# Fitting a nanobody to an antitoxin's helices and loops

A site that mixes hydrophobic side chains with polar groups and exposed backbone poses a chemical problem: a binder must cover the oily parts without stranding groups that need hydrogen bonds. Here that site belonged to an antitoxin Xre/MbcA/ParS-like toxin-binding domain-containing protein from Burkholderiaceae, and the binder was a nanobody. All structures and outcomes were computed rather than measured, so real binding may differ.

Target sequence: MAKAHDSGKTPLSAQDEVPAEVMEALVALVQRMVAESGDPIGFDARQWLNRWLRGPVPALGGRLPVEFLHTPDGVVQITRILAGMQTGAYQ

Starting nanobody: QVQLQESGGGLVQAGSSLRLACAATGSSIDSKAMGWYRQAPGKQRGMVAIITVFGRTNYADSVKGRFTISRDNAKNTVYLQMNSLKPEDTATYYCHALNYGDGGSPEGAIDYWGQGTQVTVSS

In silico complex, binder last:
Amino acid sequence: MAKAHDSGKTPLSAQDEVPAEVMEALVALVQRMVAESGDPIGFDARQWLNRWLRGPVPALGGRLPVEFLHTPDGVVQITRILAGMQTGAYQ
Amino acid sequence: QVQLQESGGGLVQAGSSLRLACAATGSSIDSKAMGWYRQAPGKQRGMVAIITVFGRTNYADSVKGRFTISRDNAKNTVYLQMNSLKPEDTATYYCHALNYGDGGSPEGAIDYWGQGTQVTVSS
Repeated sequence: MAKAHDSGKTPLSAQDEVPAEVMEALVALVQRMVAESGDPIGFDARQWLNRWLRGPVPALGGRLPVEFLHTPDGVVQITRILAGMQTGAYQ
Repeated sequence: QVQLQESGGGLVQAGSSLRLACAATGSSIDSKAMGWYRQAPGKQRGMVAIITVFGRTNYADSVKGRFTISRDNAKNTVYLQMNSLKPEDTATYYCHALNYGDGGSPEGAIDYWGQGTQVTVSS
């Protein structure tokens, strides 16, 4: 990787990479919420997360959730947004 | 962005059933909370049923046990099954979609409304 070979190699989409342990924790969270709701037929938590993490989110000012997953505080913030999707609708 | 179109309303006798559908176009509903609201003349619009992104439901007390909300993300459509209809259920029914705001709360969220469909229940 000539120009991205410093350090010496930064992936072209480093901001789009999700640390494996974080991804597994988020998948488990979403799977649990789906199961608590009656497990809608055909809901694939990992596939859903791959799309959602890389789309703009109003709660983040239109930024992508994946941008936040490289710090502990960012992971907490994204986790709270996901969990709030189960609770916010009854307000 | 998302456009919502309700259908299935009409005039029915008390005790009848109706199924409302809300077809969404323009964008997917799979990351949106969805709901049905209703407004009778001279009254404020009120929540009837809501369903979260992950399938959790909540209902107004007046419709519990009689109405069921469901979503079919593959068809980009939300339904309201209305059983044992009463004259008090007469209203314009609106489909609602919500992109969650900060922390999953409705504060700062972007919401979308359909044009509404009339349900009239005669005694």

Numbering runs sequentially along each chain, without an antibody scheme. In the starting nanobody, Asp30 of the first binding loop, CDR1, formed a salt bridge with target Arg51. Phe54 of CDR2 nestled among the target's Val30, Met33, Val34, Phe43, Trp48, Met85 and Gln86, while Tyr100 of CDR3 lay against target Met85, Gly88 and Ala89. Each mutant was built on and compared with the incumbent, the best design up to that point. Replacements always refer to the nanobody.

## The rim near target Ala59 and Trp48

The mutant with Gly101→Ala, Asp102→Arg and Ser105→Asp looked, in prediction, like neither a better nor a worse binder than the incumbent, which stayed. Positions 101 and 102 had only grazed target Ala59, and none of the new residues made lasting contact. Binder Tyr100 also lost its hold on target Met85, at no evident net cost.

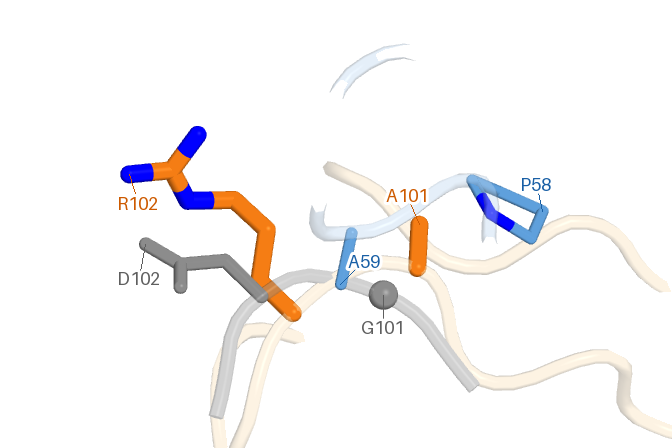
Gly101→Ala and Asp102→Arg near target Pro58 and Ala59, with old side chains gray, new ones orange and target residues blue. Only one of the repeated predictions is pictured each time, with dashes for its possible hydrogen bonds; some don't hold up in repeat predictions, and the text doesn't count them.

What Asp30→Asn and Ser31→Gly did to predicted binding was weaken it greatly. No reliable placement on the target emerged. Neutral asparagine cannot reproduce the salt bridge to target Arg51, and glycine may have loosened CDR1 beside target Trp48 and Trp52, so either could have been responsible.

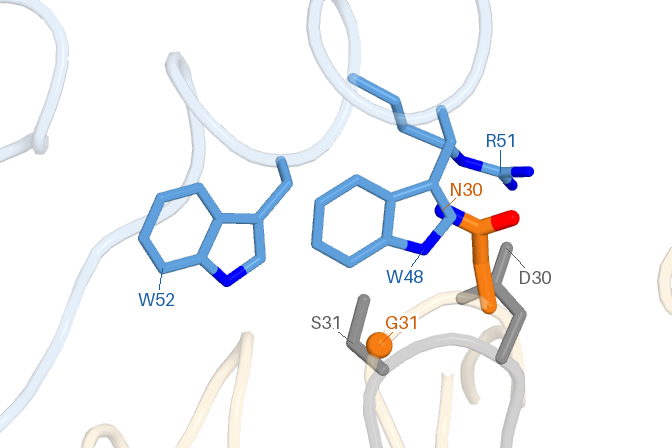
Asp30→Asn and Ser31→Gly beside target Trp48, Arg51 and Trp52.

For Ser31→Pro with Asp102→Thr, the computed verdict was strongly destabilizing for binding. The nanobody's position became uncertain, which the faint original contacts of these residues did not explain. Proline restricts the backbone and may have distorted CDR1.

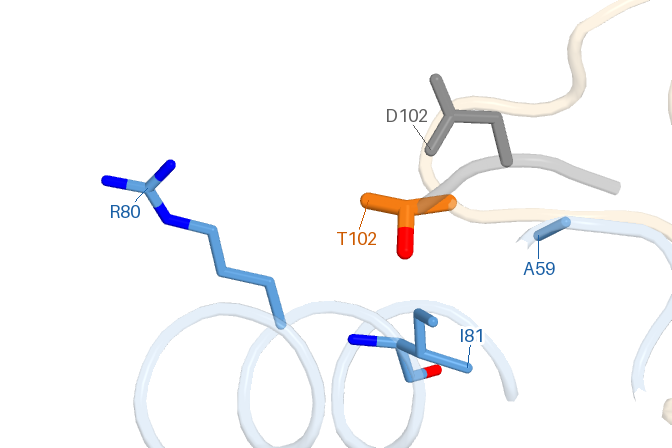
Asp102→Thr near target Ala59, Arg80 and Ile81.

The mutant combining Ser31→Val, Gly55→Val and Gly104→Pro was expected to bind far less tightly than the incumbent. It yielded no trustworthy complex. Binder Gly55 had skimmed target Ser37, and Gly104 the surface around target Gly84. Glycine permits turns that valine and proline resist, so loop shape may have suffered.

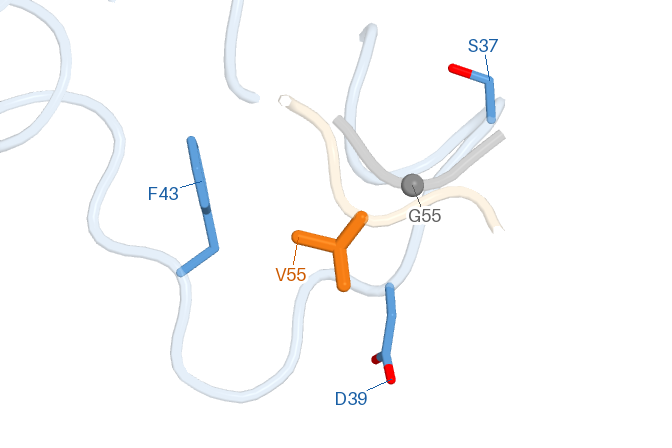
Gly55→Val near target Ser37, Asp39 and Phe43.

## Around target Pro58, Met85 and Tyr90

The Asn99→Asp and Pro106→Asn mutant behaved in the model as an improved binder, and became the incumbent. Asp99 settled against target Pro58, previously only brushed. Proline at 106 had rested on target Gly88, whereas asparagine, with its polar amide, hydrogen-bonded to the backbone of target Ala89. Binder Ala33, His96 and Leu98 also engaged target Tyr90, although Val53 left target Met85. Neither replacement could be credited alone.

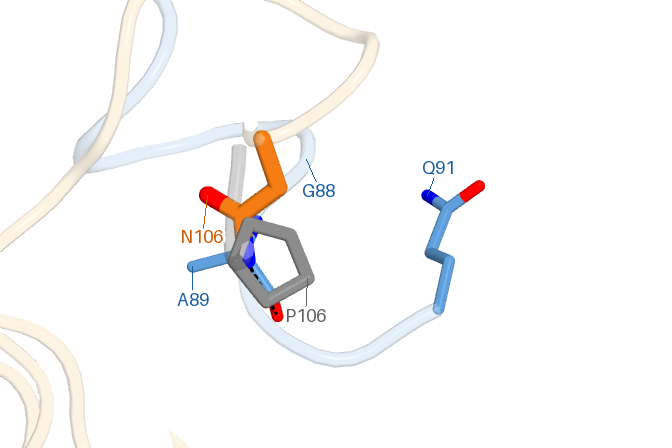
Pro106→Asn beside target Gly88, Ala89 and Gln91.

With Val53→Leu and Ile110→Tyr, the modelled nanobody looked like a much worse binder than the incumbent. The longer Leu53 kept target Trp48 and reached Met85, while position 110 traded a light touch on target Pro58 for one on Tyr90. The nanobody shifted, gaining hydrogen bonds through Ser31 but losing those from Asp30 to target Trp48 and from Arg56 to target Gln86. The added bulk may have displaced it.

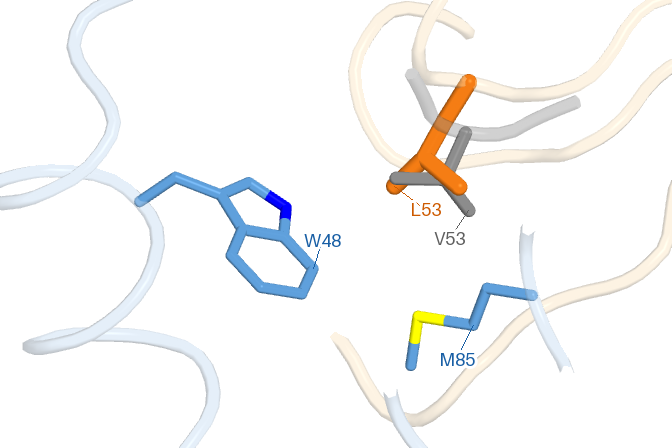
Val53→Leu beside target Trp48 and Met85.

What Tyr100→Pro and Asp102→Leu did to predicted binding was strengthen it, and both were carried forward. Leu102 lay against target Ala59 and Ile81, nonpolar residues that aspartate had hardly reached and that plausibly suited leucine better. Pro100 still met target Met85, though without tyrosine's hydrogen bond, and may have stiffened CDR3. Binder Val53 regained target Met85, while some contacts with target Gln86 and Tyr90 lapsed.

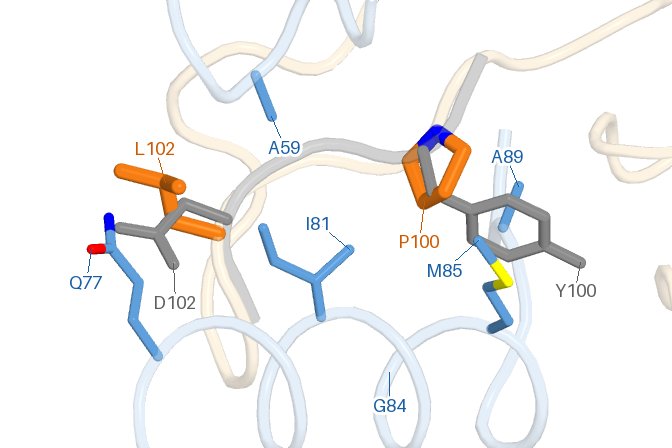
Tyr100→Pro and Asp102→Leu with target Ala59, Ile81, Gly84 and Met85.

## Target Ser37 and Gln86, and the flanks of CDR3

The computed verdict on Ala33→Ser with Thr52→Asn was a large loss of binding. Ser33 hydrogen-bonded to the backbone of target Ala89, and position 52 switched its bond from target Gln86 to the backbone of Ser37. Other backbone bonds appeared, but binder Phe54 and Arg56 lost theirs to target Ser37. The new bonds apparently did not make up for the old network.

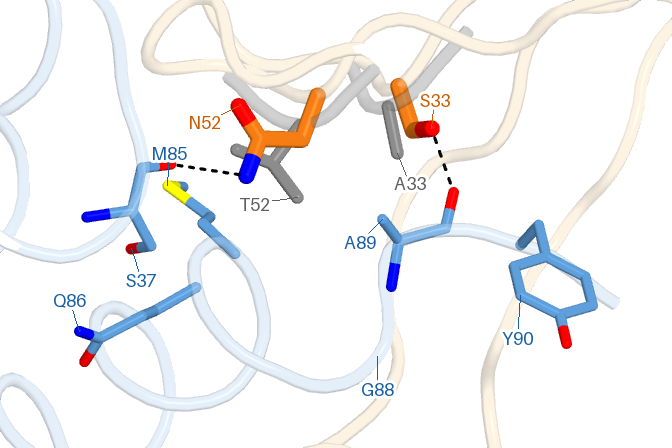
Thr52→Asn and Ala33→Ser with target Ser37, Gln86, Ala89 and Tyr90.

A mutant carrying Arg56→Tyr, Gly101→Asn and Gly103→Ser was predicted to hold the target far less tightly than the incumbent. Arg56 had spanned target Ser37 and Gln86, but tyrosine leaned on target Tyr90 instead. The nanobody moved, and its Thr52 lost target Gln86. Neither former glycine position gained a firm contact in return.

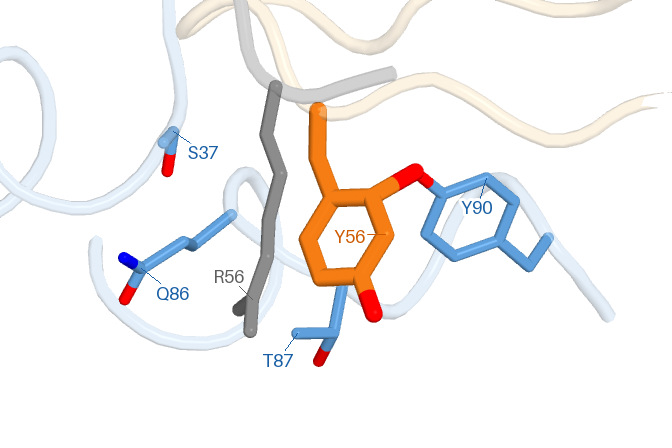
Arg56→Tyr among target Ser37, Gln86, Thr87 and Tyr90.

The Asp99→Arg and Gly108→Pro mutant behaved computationally as a severely compromised binder. Arg99 still met target Pro58, but Pro108 made no stable contact. The nanobody repositioned, gaining some contacts while Pro100 left target Met85 and Ile110 left target Pro58. A larger, oppositely charged residue or a constrained backbone could have reshaped CDR3.

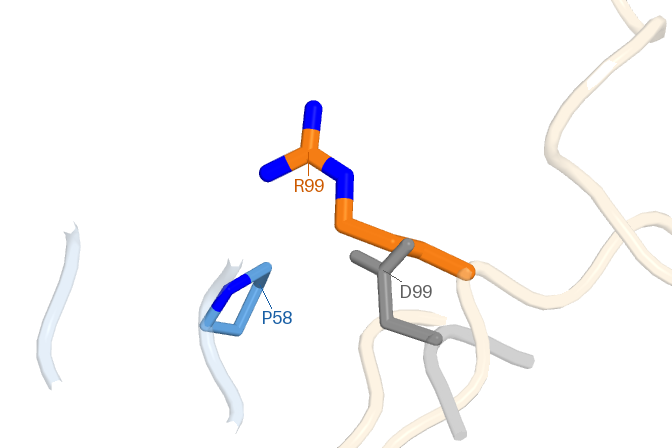
Asp99→Arg beside target Pro58.

Gly55→Asn with Arg56→Lys looked, in prediction, like a worse binder than the incumbent. Asn55 merely brushed target Asp39 and Phe43. Lys56 stayed against target Ser37 but lost the backbone hydrogen bond to it and the contact with target Gln86. Binder Thr52 and Phe54 also lost their bonds to this polar pair, which probably outweighed gains elsewhere.

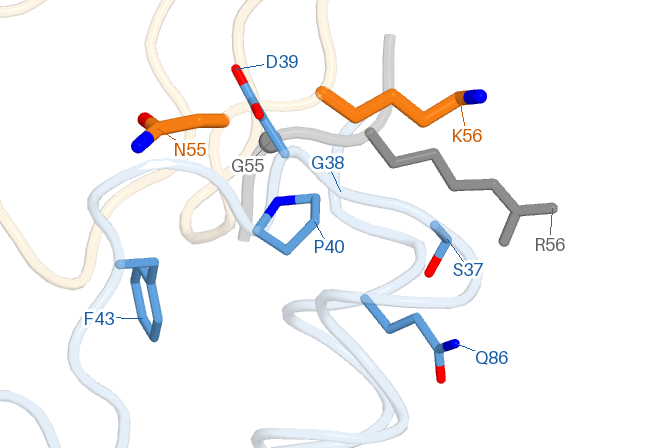
Arg56→Lys and Gly55→Asn near target Ser37, Asp39, Phe43 and Gln86.

## The hydrophobic pocket and its surroundings

The predicted effect of Asp30→Ser, Val53→Glu and Phe54→Leu was to weaken binding sharply. No dependable arrangement of the complex was found. Together they removed the charge paired with target Arg51, put a carboxylate where valine had touched target Trp48 and Met85, and shrank the pocket's occupant. Any of these could have hurt.

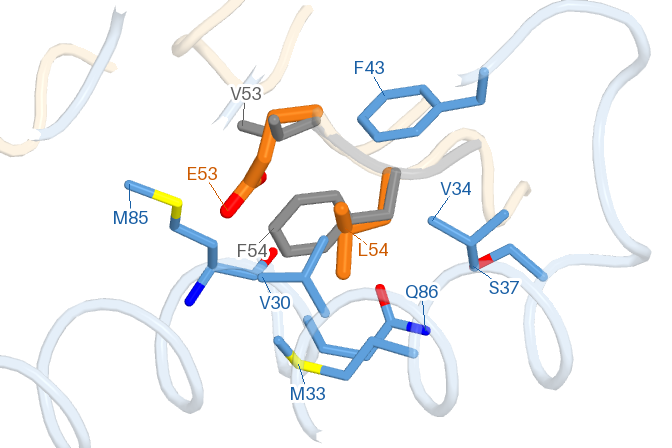
Phe54→Leu and Val53→Glu, overlaid on the incumbent's pose, with target Val30, Met33, Val34, Phe43 and Met85.

For Gly55→His with Leu102→Arg, the computed verdict was roughly neutral for binding, and the incumbent remained. His55 reached target Phe43. Arg102 gave up target Ile81 but kept Ala59 and hydrogen-bonded to its backbone, as a long side chain with a polar tip can. Gains and losses may have cancelled.

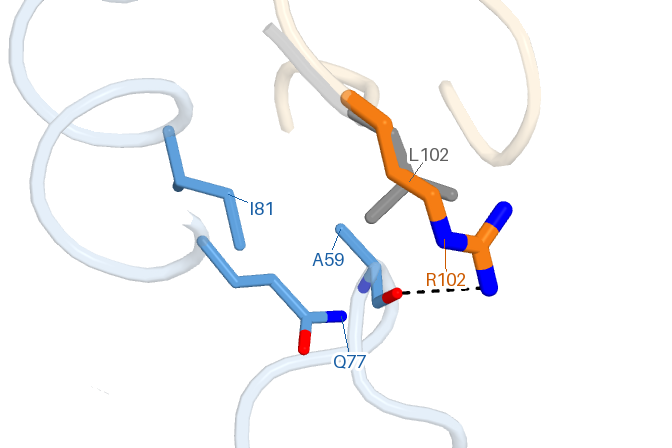
Leu102→Arg near target Ala59, Gln77 and Ile81.

The mutant with Val53→Pro, Arg56→Lys and His96→Met was expected to bind more tightly, and took over as incumbent. Pro53 kept target Met85, released Trp48 and perhaps steadied CDR2. This time Lys56 preserved both the backbone bond to target Ser37 and the contact with Gln86, suggesting that lysine's effect depended on its neighbours. Met96, like the histidine before it, made no persistent contact, but binder Ala33 and Leu98 returned to target Tyr90.

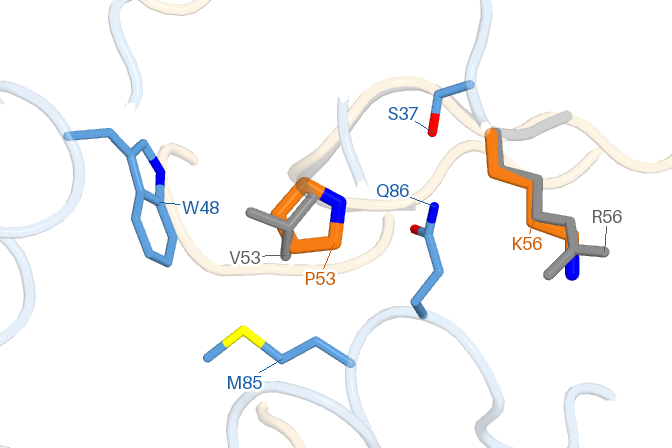
Arg56→Lys and Val53→Pro with target Ser37, Trp48, Met85 and Gln86.

The Phe54→Leu and Leu98→Ala mutant behaved in the model as a much poorer binder. Leu54 remained in the pocket but lost target Met85, Gln86 and the backbone bond to Ser37, a bond that binder Lys56 lost too. Ala98 still touched target Tyr90. Incomplete filling of the pocket was a plausible cause.

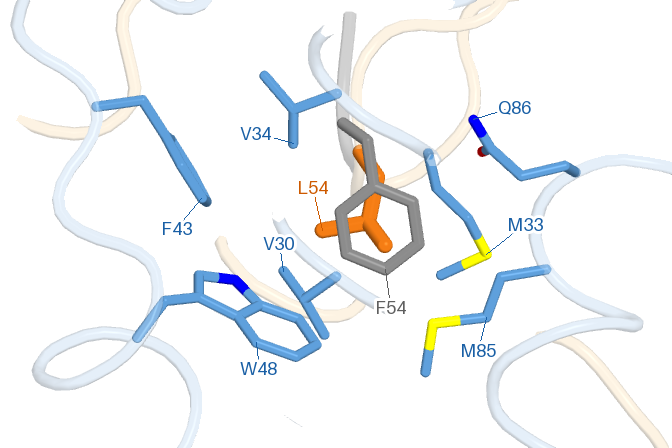
Phe54→Leu among target Val30, Met33, Val34, Phe43, Trp48, Met85 and Gln86.

Combining Phe54→Leu with Gly101→Ser and Gly108→Asp gave what looked like a far weaker predicted binder than the incumbent. It could not be placed with confidence. Both glycines had only skirted target Ala59, so changes in CDR3 shape may have compounded the loss of the aromatic ring.

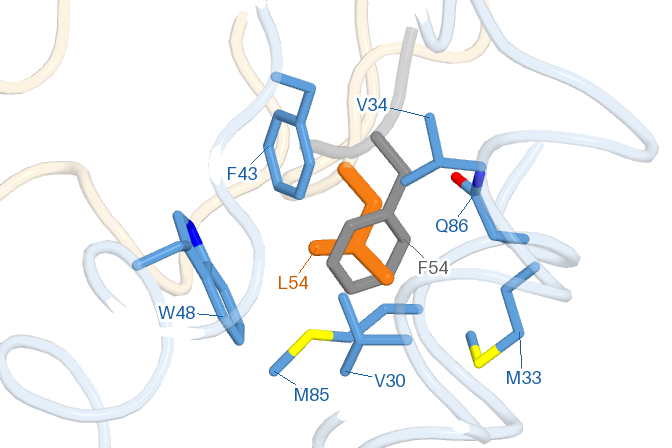
Phe54→Leu with target residues including Phe43, Trp48 and Met85.

What Ser31→Gly and Leu98→Phe did to computed binding was weaken it drastically. The binding geometry was left unresolved. Phenylalanine may have crowded target Tyr90 where leucine had fitted, although every mutant that replaced binder Ser31 had the same difficulty.

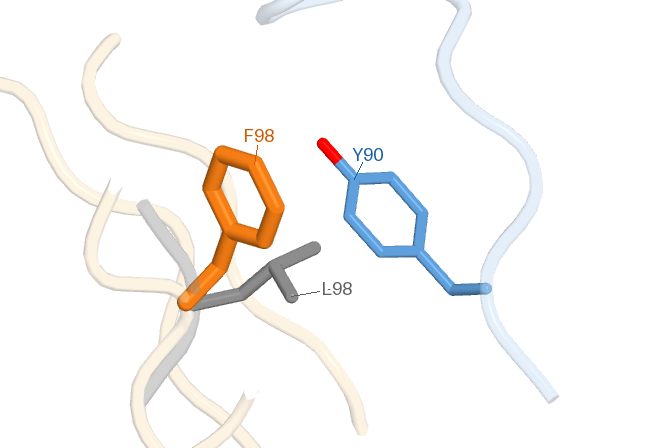
Leu98→Phe, overlaid on the incumbent's pose, beside target Tyr90.

## The whole interface

The best design carried Val53→Pro, Arg56→Lys, His96→Met, Asn99→Asp, Tyr100→Pro, Asp102→Leu and Pro106→Asn, and was predicted to bind far better than the starting nanobody.

Its sequence: QVQLQESGGGLVQAGSSLRLACAATGSSIDSKAMGWYRQAPGKQRGMVAIITPFGKTNYADSVKGRFTISRDNAKNTVYLQMNSLKPEDTATYYCMALDPGLGGSNEGAIDYWGQGTQVTVSS

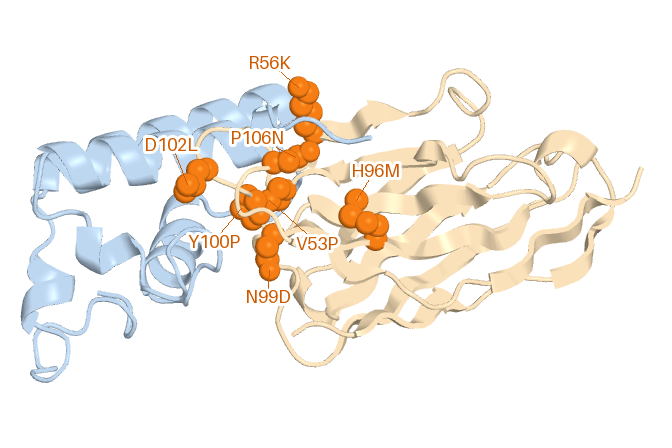
The final complex, with the target pale blue, the nanobody pale orange and side chains that differ from the start as orange spheres.

The predictions favored an aromatic Phe54 in the target's hydrophobic pocket, with Thr52 bonded to target Gln86 and lysine or arginine at 56 keeping its backbone bond to target Ser37. In CDR1 they favored retaining acidic Asp30 opposite target Arg51, with serine next to it. Nonpolar contacts completed the interface: prolines at 53 and 100 against target Met85, Leu102 against target Ala59 and Ile81, and Ala33, Ile50 and Leu98 around target Tyr90. Binder Asp99 and Ile110 covered target Pro58.

The predictions disfavored mutants that reduced Phe54 to leucine, replaced Asp30 or Ser31, added bulk while shifting the nanobody, or broke the hydrogen-bond network at target Ser37, even when new contacts appeared. Because replacements always came in groups, these preferences for individual positions remained inferences.